# Notebook: a nanobody against a DUF2007 domain-containing protein

Target, a DUF2007 domain-containing protein from Alphaproteobacteria: MIEVLRTNDPVKLSYALSLLQDAGCEPFEADRFTASVEGSIGAIPRRILVPEEYAERAKRIVQELDEA

Starting nanobody, the first template: QVQLVETGGGLVQAGGSLRLSCVASGGTSNILAIGWFRQAPGKERDFVAGITLISGGTYYQDSVKGRFTISRDNAKNTVYLQMNSLKPEDTAVYYCKALVASEYDPNYFSSVWGRGTLVTVSS

The two are predicted to dock like this:
């Protein structure tokens, strides 16, 4: 599994996850359950991982999202 | 080549509403997502809302949740941004952006931007 996105921004994370799913990259969200018990405040960035065979495609998609 | 044209901008008083349209043409079957961004004077361009065109998922920046709605009409190749309860801080040039898949290389994607439409919200 290859990391393709790491962000504290829950909107960016959700959007990227859905888009990678639509593109067939088989994304997986890591570290979701390691957040603090009282108020997950985004101090711990969330990550999206993909299988190695889709890493190039997923990185291209994430690159286009960052060009805002 | 995919082209985008935004319409529907204008001057509106605080509390008012506008509906923006992003009309897509050229190779529209290759569009995976359309998003709205905005750039206020002296600021960076910021994400506002997005819609994924296969799954239909919609995503909103926290500052516009409950006030803005993104939707699509596939028959017209158009994505809408309904903006309600407008505030002076919503004043910006609004751009649509399409994420476009290559017909020839499944690993290549590009972004296409519209020219922008100005929204001015007066107090």
């Amino acid at each position: 599994m290859i990391e393709v996105l790491r962000t504290n921004d829950p909107v960016k994370l959700s959007y990227a996850l859905s888009l990678l799913q639509d593109a067939g990259c088989e994304p997986f969200e890591a570290d979701r359950f390691t957040a603090s018990v009282e108020g997950s405040i985004g101090a711990i960035p969330r990550r999206i991982l993909v299988p190695e065979e889709y890493a190039e495609r997923a990185k291209r998609i994430v690159q286009e999202l960052d060009e805002a | 080549q995919v082209q985008l044209v935004e319409t529907g901008g204008g001057l509106v008083q605080a509390g008012g509403s506008l509906r923006l349209s992003c009309v897509a043409s050229g190779g529209t079957s290759n569009i995976l997502a359309i998003g709205w961004f905005r750039q206020a004077p002296g600021k960076e361009r910021d994400f506002v809302a997005g819609i994924t065109l296969i799954s239909g998922g919609t995503y909103y920046q926290d500052s516009v949740k409950g006030r803005f709605t993104i939707s699509r009409d596939n028959a017209k190749n158009t994505v809408y941004l309904q903006m309600n309860s407008l505030k002076p801080e919503d004043t910006a040039v609004y751009y649509c952006k399409a994420l476009v898949a290559s017909e020839y290389d499944p690993n290549y994607f590009s972004s296409v931007w519209g020219r922008g439409t100005l929204v001015t919200v007066s107090s």

The binding effects and structures described here were all predicted by computation; none was measured at the bench. Residues are numbered sequentially along each chain as shown, not by an antibody scheme.

## CDR2 against the helix from Tyr15 to Asp22

Round 1 tested T52K. In the template, the binder's Thr52, in CDR2, lay against Tyr15, Ser18 and Leu19 on one of the target's helices. The mutation exchanged a small side chain for a long, positively charged one. In this binder, T52K was predicted to reduce binding by a large margin, so the template stayed as it was. The model gave no trustworthy position for Lys52, so its new contacts are unknown. A likely reason is size: a long side chain may not fit where a threonine had sat close to the helix.

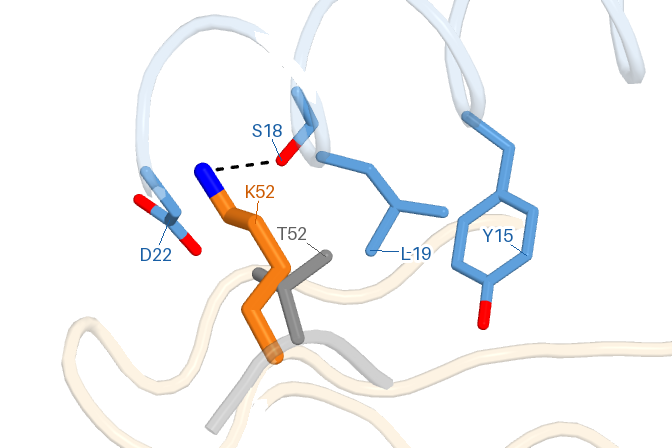
T52K in close-up, with the old side chain in gray, the new one in orange and target residues Tyr15, Ser18, Leu19 and Asp22 in blue. Only one of the repeated predictions is pictured each time, with dashes for its possible hydrogen bonds; the description keeps to bonds found in a majority of the models.

Round 2 returned to the same binder residue with T52H, starting again from Thr52 and its contacts with the target's Tyr15, Ser18 and Leu19. Histidine is shorter than lysine but brings a ring much bulkier than threonine's side chain. In simulations of the complex with the target, the T52H variant was predicted to bind far less favorably than the template, which was kept. Again the new side chain could not be placed with confidence. The result is consistent with limited room at this position.

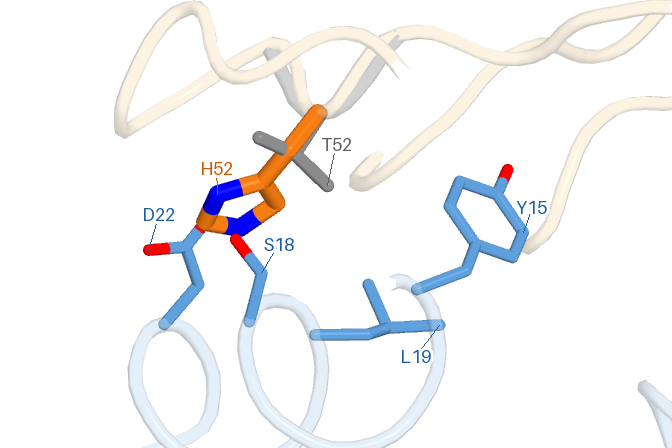
T52H in close-up, the variant laid onto the earlier design's pose, with target residues Tyr15, Ser18, Leu19 and Asp22.

Round 3 moved two residues along CDR2 to I54Y. The binder's Ile54 rested against the target's Asp22, and the mutation put a large aromatic ring with a hydroxyl in its place. Under I54Y, predicted affinity for the target went down, and Ile54 was retained. Tyr54 still lay against Asp22 and no other contact changed, so the contacts do not explain the loss. They show only that the larger side chain found no new partner.

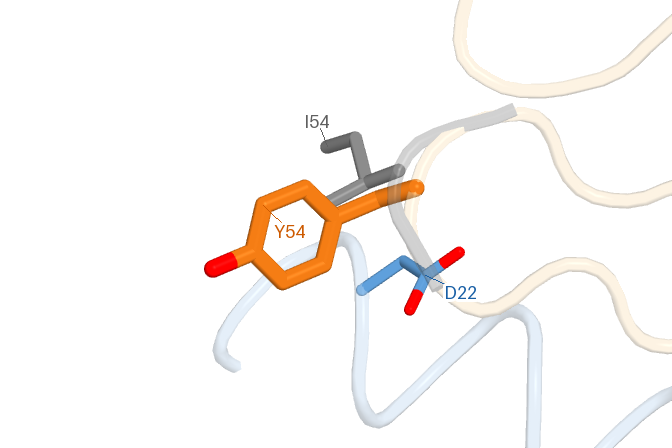
I54Y in close-up, with target residue Asp22.

## CDR3 and CDR2, from Glu64 to Asp22

Round 4 tested K97R in CDR3. The side chain of the binder's Lys97 hydrogen-bonded to the backbone of the target's Glu64. Arginine keeps the positive charge and the length while changing the shape of the end group. What K97R produced, where the target was concerned, was essentially unaltered predicted binding, and the template was not replaced. Arg97 made the same hydrogen bond to the Glu64 backbone, and the binder's Thr52 picked up one to the target's Ser18. Since both side chains are long, positively charged and able to hydrogen-bond, it is reasonable that either could serve.

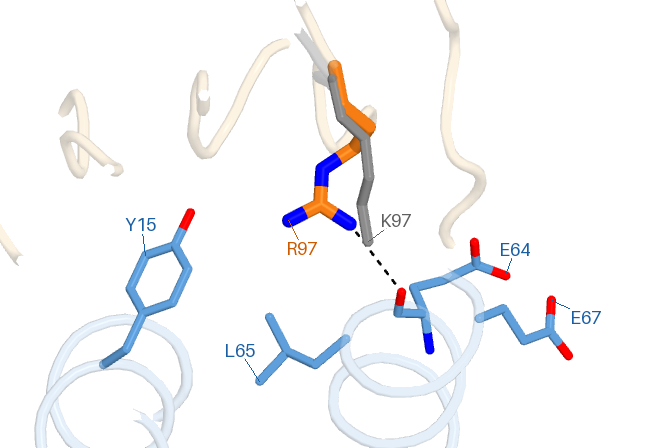
K97R in close-up, with target residues Tyr15, Glu64, Leu65 and Glu67.

Round 5 tested S55N in CDR2. The binder's Ser55 held the target's Asp22 twice, with one hydrogen bond from its backbone and another from its side chain. Asparagine is also polar, but larger. S55N, within the binding region of the binder, was predicted to disfavor binding to the target, so Ser55 stayed in the template. The model did not settle on a position for Asn55, and neither hydrogen bond to Asp22 could be counted on. Polarity alone was apparently not enough here, and the extra bulk may have disturbed a close fit.

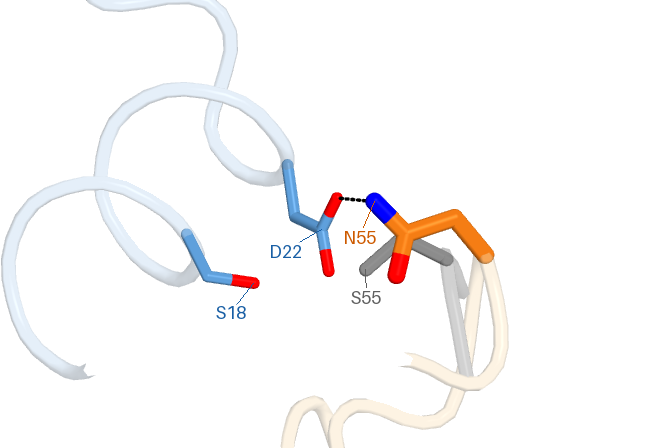
S55N in close-up, with target residues Ser18 and Asp22.

Round 6 went to CDR3 with N107R. The binder's Asn107 lay against two target residues of opposite charge, Glu56 and Arg57. The mutation replaced a neutral amide with a long, positively charged side chain. By prediction, the N107R variant would probably bind less strongly, and the template was unchanged. Arg107 did form a salt bridge with Glu56, but the contact with Arg57 was gone. One plausible reason is that a positive charge beside the target's own arginine costs more than the salt bridge returns.

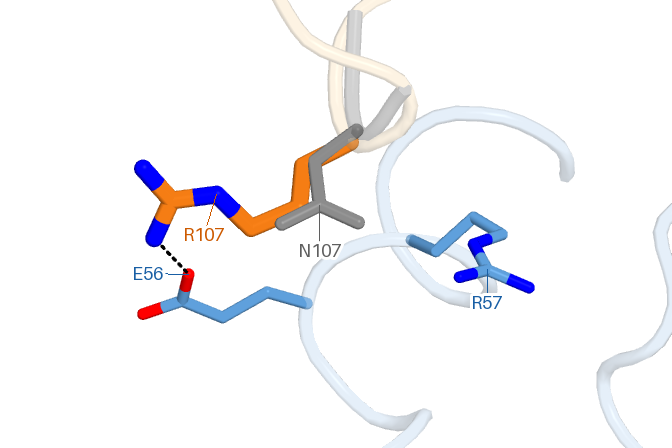
N107R in close-up, with target residues Glu56 and Arg57.

Round 7 combined two CDR3 mutations, L99F + P106I. The binder's Leu99 packed against the target's Leu19 and Glu64, while Pro106 made only marginal contact with Arg57. In this binder, L99F + P106I was predicted to reduce binding, and neither mutation was carried forward. The modelled contacts had actually grown. Phe99 reached Tyr15, Leu19, Glu64 and Leu65 on the target, and the backbone of Ile106 hydrogen-bonded to Arg57. Elsewhere in the binder, Leu32 now touched Leu19 and Thr52 hydrogen-bonded to Ser18, while Phe37 lost its contact with the target's Ala68. These changes do not account for the weaker prediction, and with two mutations made together, neither can be blamed.

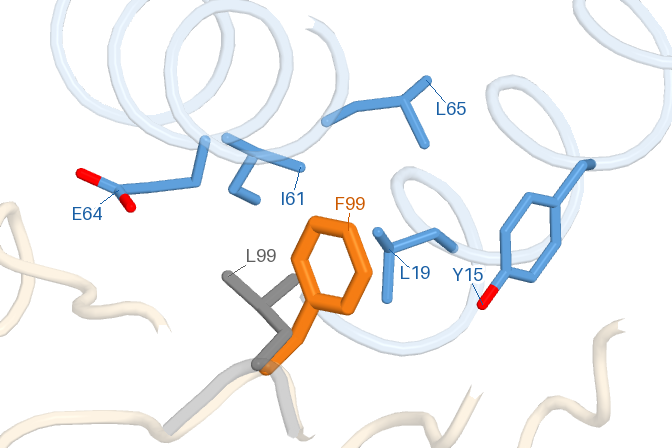
L99F in close-up, with target residues Tyr15, Leu19, Ile61, Glu64 and Leu65.

Round 8 tested S111I, also in CDR3. The binder's Ser111 hydrogen-bonded to the target's Glu64 through both its backbone and its side chain. Isoleucine offers a larger, purely hydrophobic side chain. In simulations of the complex with the target, the S111I variant was predicted to bind less favorably than the template, and Ser111 was kept. Ile111 still lay against Glu64, but both hydrogen bonds had disappeared, and the binder's Trp113 no longer touched Ala68. A greasy side chain cannot hydrogen-bond to a charged glutamate, which probably explains at least part of the loss.

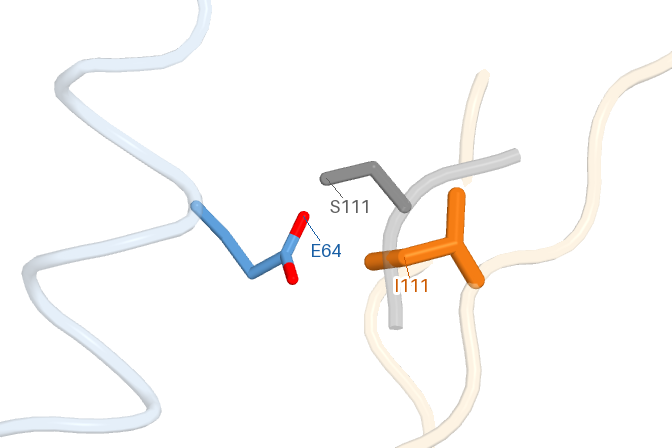
S111I in close-up, with target residue Glu64.

Round 9 came back to CDR2 with Y59I. The ring of the binder's Tyr59 covered Ser14, Tyr15 and Ser18 on the target, with a hydrogen bond to Ser18 as well. Isoleucine is hydrophobic but has no ring and no hydroxyl. Under Y59I, predicted affinity for the target went down, and the template stood. Ile59 kept Ser14 and Tyr15 but lost Ser18 altogether. The binder's Thr52 shifted too, gaining a hydrogen bond to Asp22 and losing its contact with Tyr15. The likely reason is that the smaller aliphatic side chain could not cover the surface that the aromatic ring had covered.

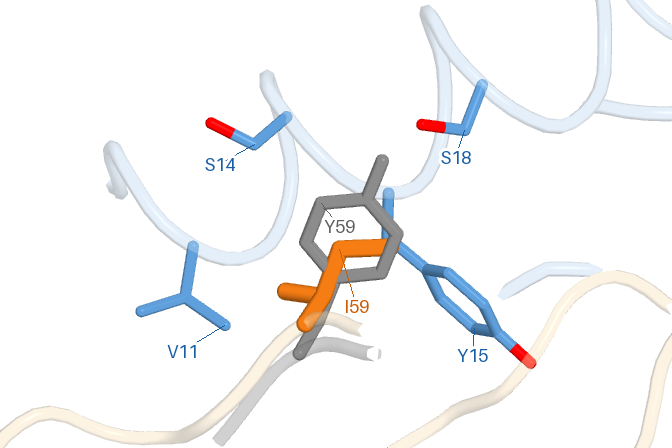
Y59I in close-up, with target residues Val11, Ser14, Tyr15 and Ser18.

## CDR3 beside Glu56, Arg57 and Arg60

Round 10 tested N107K, at the binder position that lay against the target's Glu56 and Arg57. Lysine, like arginine, is long and positively charged. What N107K produced, where the target was concerned, was weaker predicted binding, so Asn107 remained. No reliable position emerged for Lys107. As with arginine at this site, a positive charge close to Arg57 is a plausible cause.

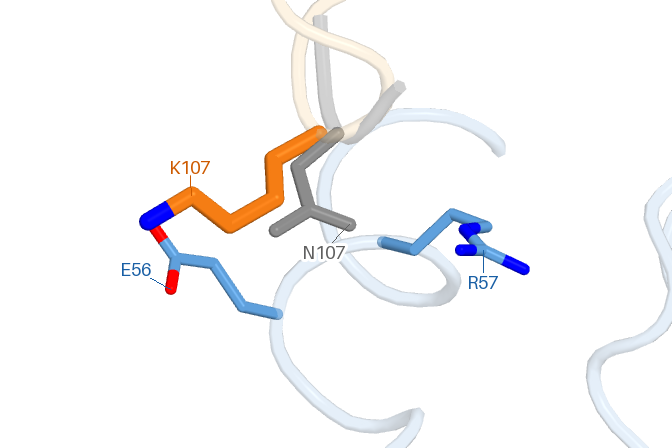
N107K in close-up, with target residues Glu56 and Arg57.

Round 11 tested F109Y. The binder's Phe109, in CDR3, packed against the target's Arg57 and Ile61. Tyrosine keeps the aromatic ring and adds a hydroxyl. F109Y, within the binding region of the binder, was predicted to favor binding to the target, and it became part of the new template. Tyr109 held on to Arg57 and Ile61, and its backbone gained a hydrogen bond to Arg60. The binder's Leu32, in CDR1, now touched Leu19, Asp22 and Ala23. The model shows no contact made specifically by the new hydroxyl, so the gain may come from these surrounding adjustments, with the ring preserved.

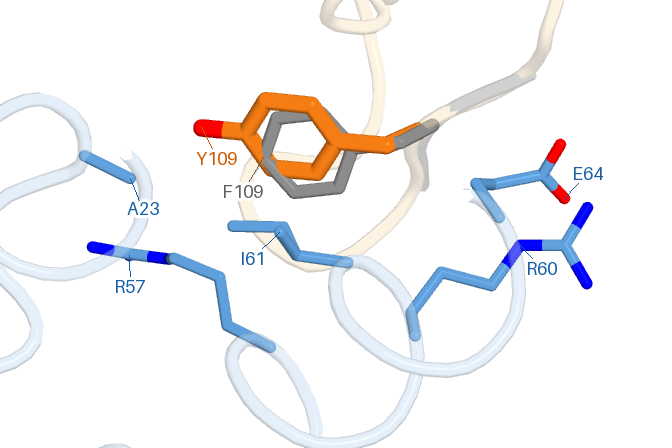
F109Y in close-up, with target residues Ala23, Arg57, Arg60, Ile61 and Glu64.

Round 12 placed N107K on the new template, which carried Tyr109. There the binder's Asn107 both packed against the target's Arg57 and hydrogen-bonded to it. By prediction, the N107K variant would probably bind much less strongly, and the Tyr109 template was kept without it. This time Lys107 could be placed: it lay against Glu56 and formed a salt bridge with it, while both contacts with Arg57 were lost. The binder's Phe47 gained Val11, and Leu32 gave up Ala23. The salt bridge evidently did not make up for what was lost, which again suits the idea that positive charge is unwelcome near Arg57.

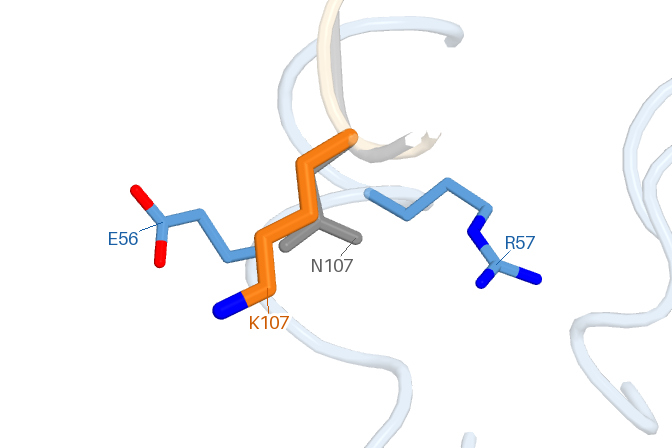
N107K on the Tyr109 template in close-up, with target residues Glu56 and Arg57.

## CDR2 on the Tyr109 template

Round 13 tested T52L. In this template the binder's Thr52 lay against the target's Tyr15 and Leu19. Leucine is larger and wholly hydrophobic. In this binder, T52L was predicted to reduce binding by a large margin, and Thr52 stayed. Leu52 touched Tyr15, Ser18 and Leu19, one residue more than before, while the binder's Leu32 lost Ala23. More contact did not mean better predicted binding. The added bulk may have been accommodated only at a cost.

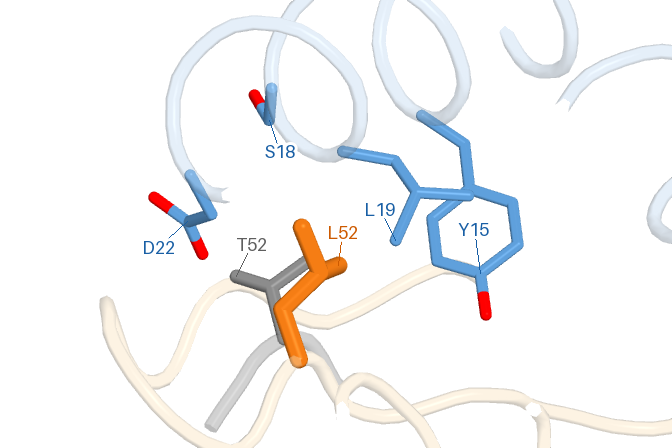
T52L in close-up, with target residues Tyr15, Ser18, Leu19 and Asp22.

Round 14 went the other way in size with T52G, removing the side chain that had packed against the target's Tyr15 and Leu19. In simulations of the complex with the target, the T52G variant was predicted to bind about as favorably as the template, which was therefore left in place. Gly52 made only slight contact with Tyr15 and Leu19. Around it, the binder's Phe47 lost Tyr15, and Tyr59 lost both Ser14 and its hydrogen bond to Ser18. In exchange, Leu32 reached Ile61, Ala33 reached Leu19, and the backbone of Ile51 hydrogen-bonded to Tyr15. These gains and losses may roughly have balanced, and a small residue clearly raised no problem of space.

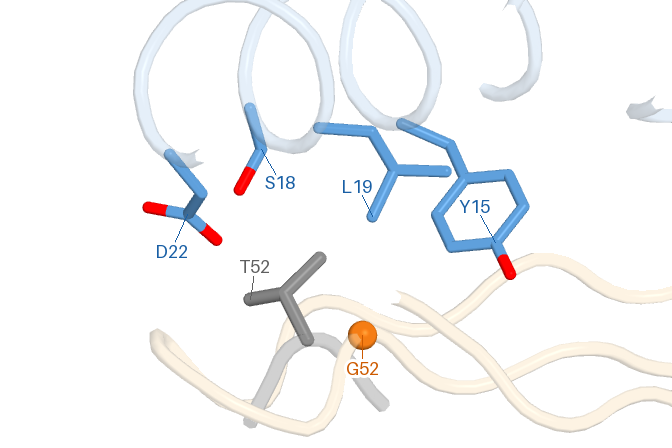
T52G in close-up, with target residues Tyr15, Ser18, Leu19 and Asp22.

Round 15 tested T52I, again replacing the threonine that lay against the target's Tyr15 and Leu19. Isoleucine is branched like threonine, but larger and without the hydroxyl. Under T52I, predicted affinity for the target went down sharply, and the template was unchanged. The model offered no dependable position for Ile52. Even this modest increase in size seems to have been too much, although the missing pose leaves the cause uncertain.

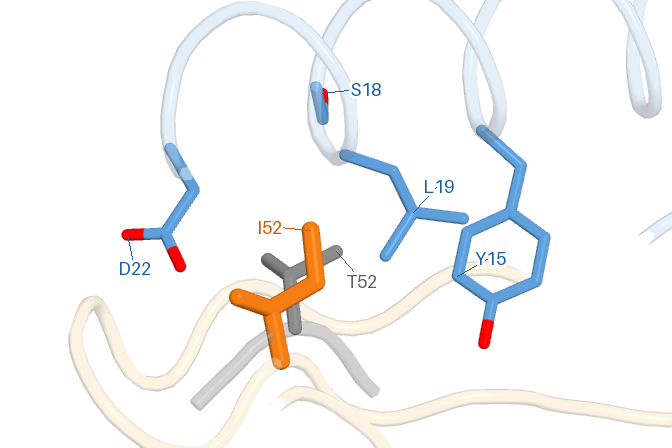
T52I in close-up, with target residues Tyr15, Ser18, Leu19 and Asp22.

Round 16 tested S55A, which removes only the hydroxyl from the binder's Ser55. That residue hydrogen-bonded to the target's Asp22 through both backbone and side chain. What S55A produced, where the target was concerned, was much weaker predicted binding, so the serine was kept. Ala55 retained the backbone hydrogen bond to Asp22, but the one from the side chain was gone. With so little else altered, the lost hydroxyl is the likely reason.

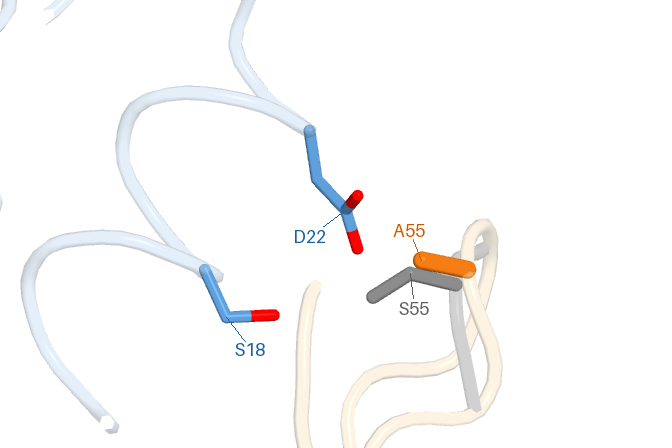
S55A in close-up, with target residues Ser18 and Asp22.

Round 17 tested Y59F. The binder's Tyr59 packed against the target's Ser14, Tyr15 and Ser18 and hydrogen-bonded to Ser18. Phenylalanine keeps the ring and drops the hydroxyl. Y59F, within the binding region of the binder, was predicted to favor binding to the target, and Phe59 joined Tyr109 in the template. Phe59 still covered Ser14, Tyr15 and Ser18, though without the hydrogen bond. The binder's Ser111 gained a hydrogen bond to Glu67, and Leu32 lost Ala23. The ring's packing apparently mattered more than the hydroxyl, which may be costly to bury.

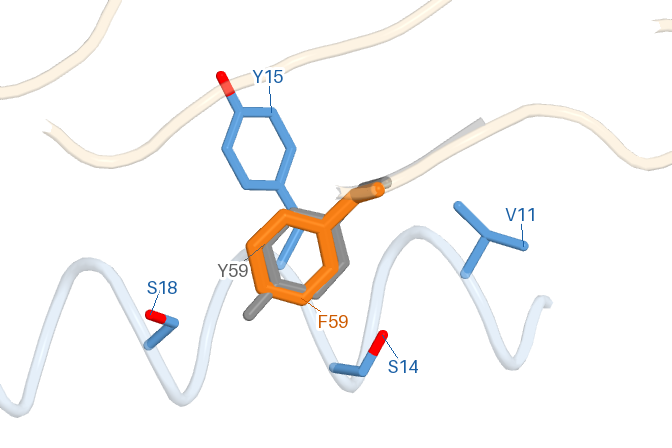
Y59F in close-up, with target residues Val11, Ser14, Tyr15 and Ser18.

## CDR1 beside Tyr15 and Leu19

Round 18 combined two neighboring mutations in CDR1, L32A + A33S. The binder's Leu32 packed against the target's Leu19 and Asp22, and Ala33 made only slight contact with Tyr15 and Leu19. The first mutation trims a hydrophobic side chain, and the second adds a small hydroxyl. By prediction, the L32A + A33S variant would probably bind more strongly, and both mutations entered the template. Ala32 kept only a trace of contact with Leu19, while Ser33 packed against Tyr15 and hydrogen-bonded to it. The new polar contact may have outweighed the lost packing, but the two mutations were never separated, so the credit stays shared.

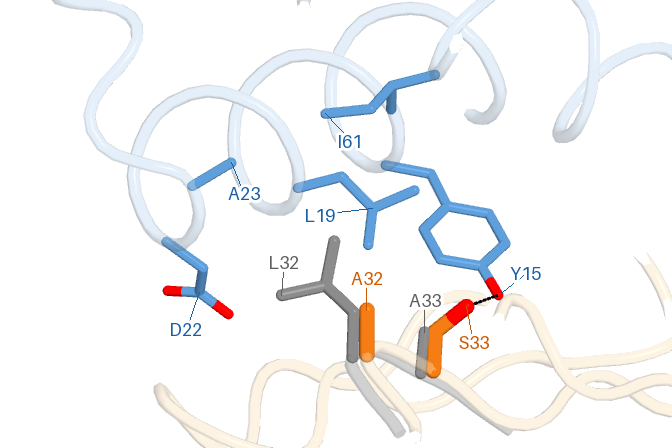
L32A + A33S in close-up, with target residues Tyr15, Leu19, Asp22, Ala23 and Ile61.

## The finished interface

The best design of the run carried L32A, A33S, Y59F and F109Y, and was predicted to bind far better than the starting nanobody: QVQLVETGGGLVQAGGSLRLSCVASGGTSNIASIGWFRQAPGKERDFVAGITLISGGTFYQDSVKGRFTISRDNAKNTVYLQMNSLKPEDTAVYYCKALVASEYDPNYYSSVWGRGTLVTVSS

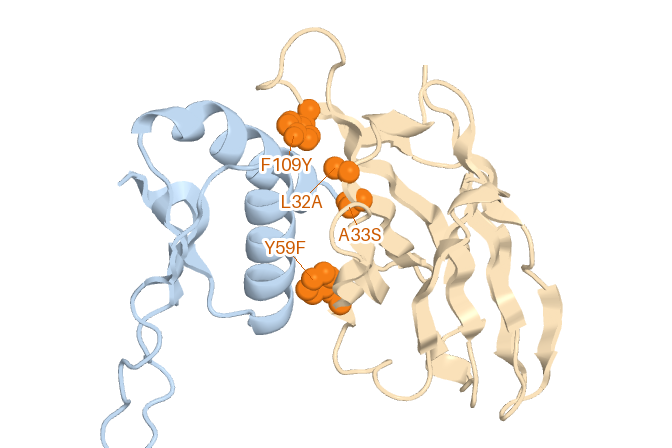
The whole final complex, with the target in pale blue, the binder in pale orange and the side chains that differ from the start as orange spheres.

## What this target wants from a binder

The predictions favor a nanobody that spreads CDR2 over the target's helix from Ser14 to Asp22 and sets CDR3 against the stretch from Glu56 to Glu67.

In CDR2, position 52 wants a small side chain. Threonine and glycine were predicted to do about equally well, whereas lysine, histidine, leucine and isoleucine were all predicted to cost a great deal. Position 55 wants serine, whose hydroxyl reaches Asp22; neither asparagine nor alanine replaced it in the predictions. Position 59 wants an aromatic ring over Ser14, Tyr15 and Ser18, with phenylalanine favored over tyrosine and isoleucine a poor substitute. At position 54, isoleucine was preferred to tyrosine, for reasons the contacts leave open.

In CDR3, position 107 wants a neutral, polar side chain such as asparagine between Glu56 and Arg57. Lysine and arginine there are best avoided, even though both can pair with Glu56. Position 109 favors tyrosine over phenylalanine beside Arg57, Arg60 and Ile61. Position 111 favors serine, which can hydrogen-bond to Glu64, over isoleucine. Position 97 suits a long, positively charged side chain, and lysine and arginine served about equally in the predictions.

Some advice must stay tentative. Alanine at 32 with serine at 33 was favored as a pair, and phenylalanine at 99 with isoleucine at 106 was disfavored as a pair, so no single member can be judged. The framework contacts with Ala68, from Phe37, Arg45 and Trp113, were never tested by mutating those residues.

The broader lesson is that adding contacts, or even a salt bridge, did not reliably improve the prediction. This surface appears to reward small side chains where space is tight, hydroxyls beside acidic residues, and aromatic rings where there is room to cover the helix.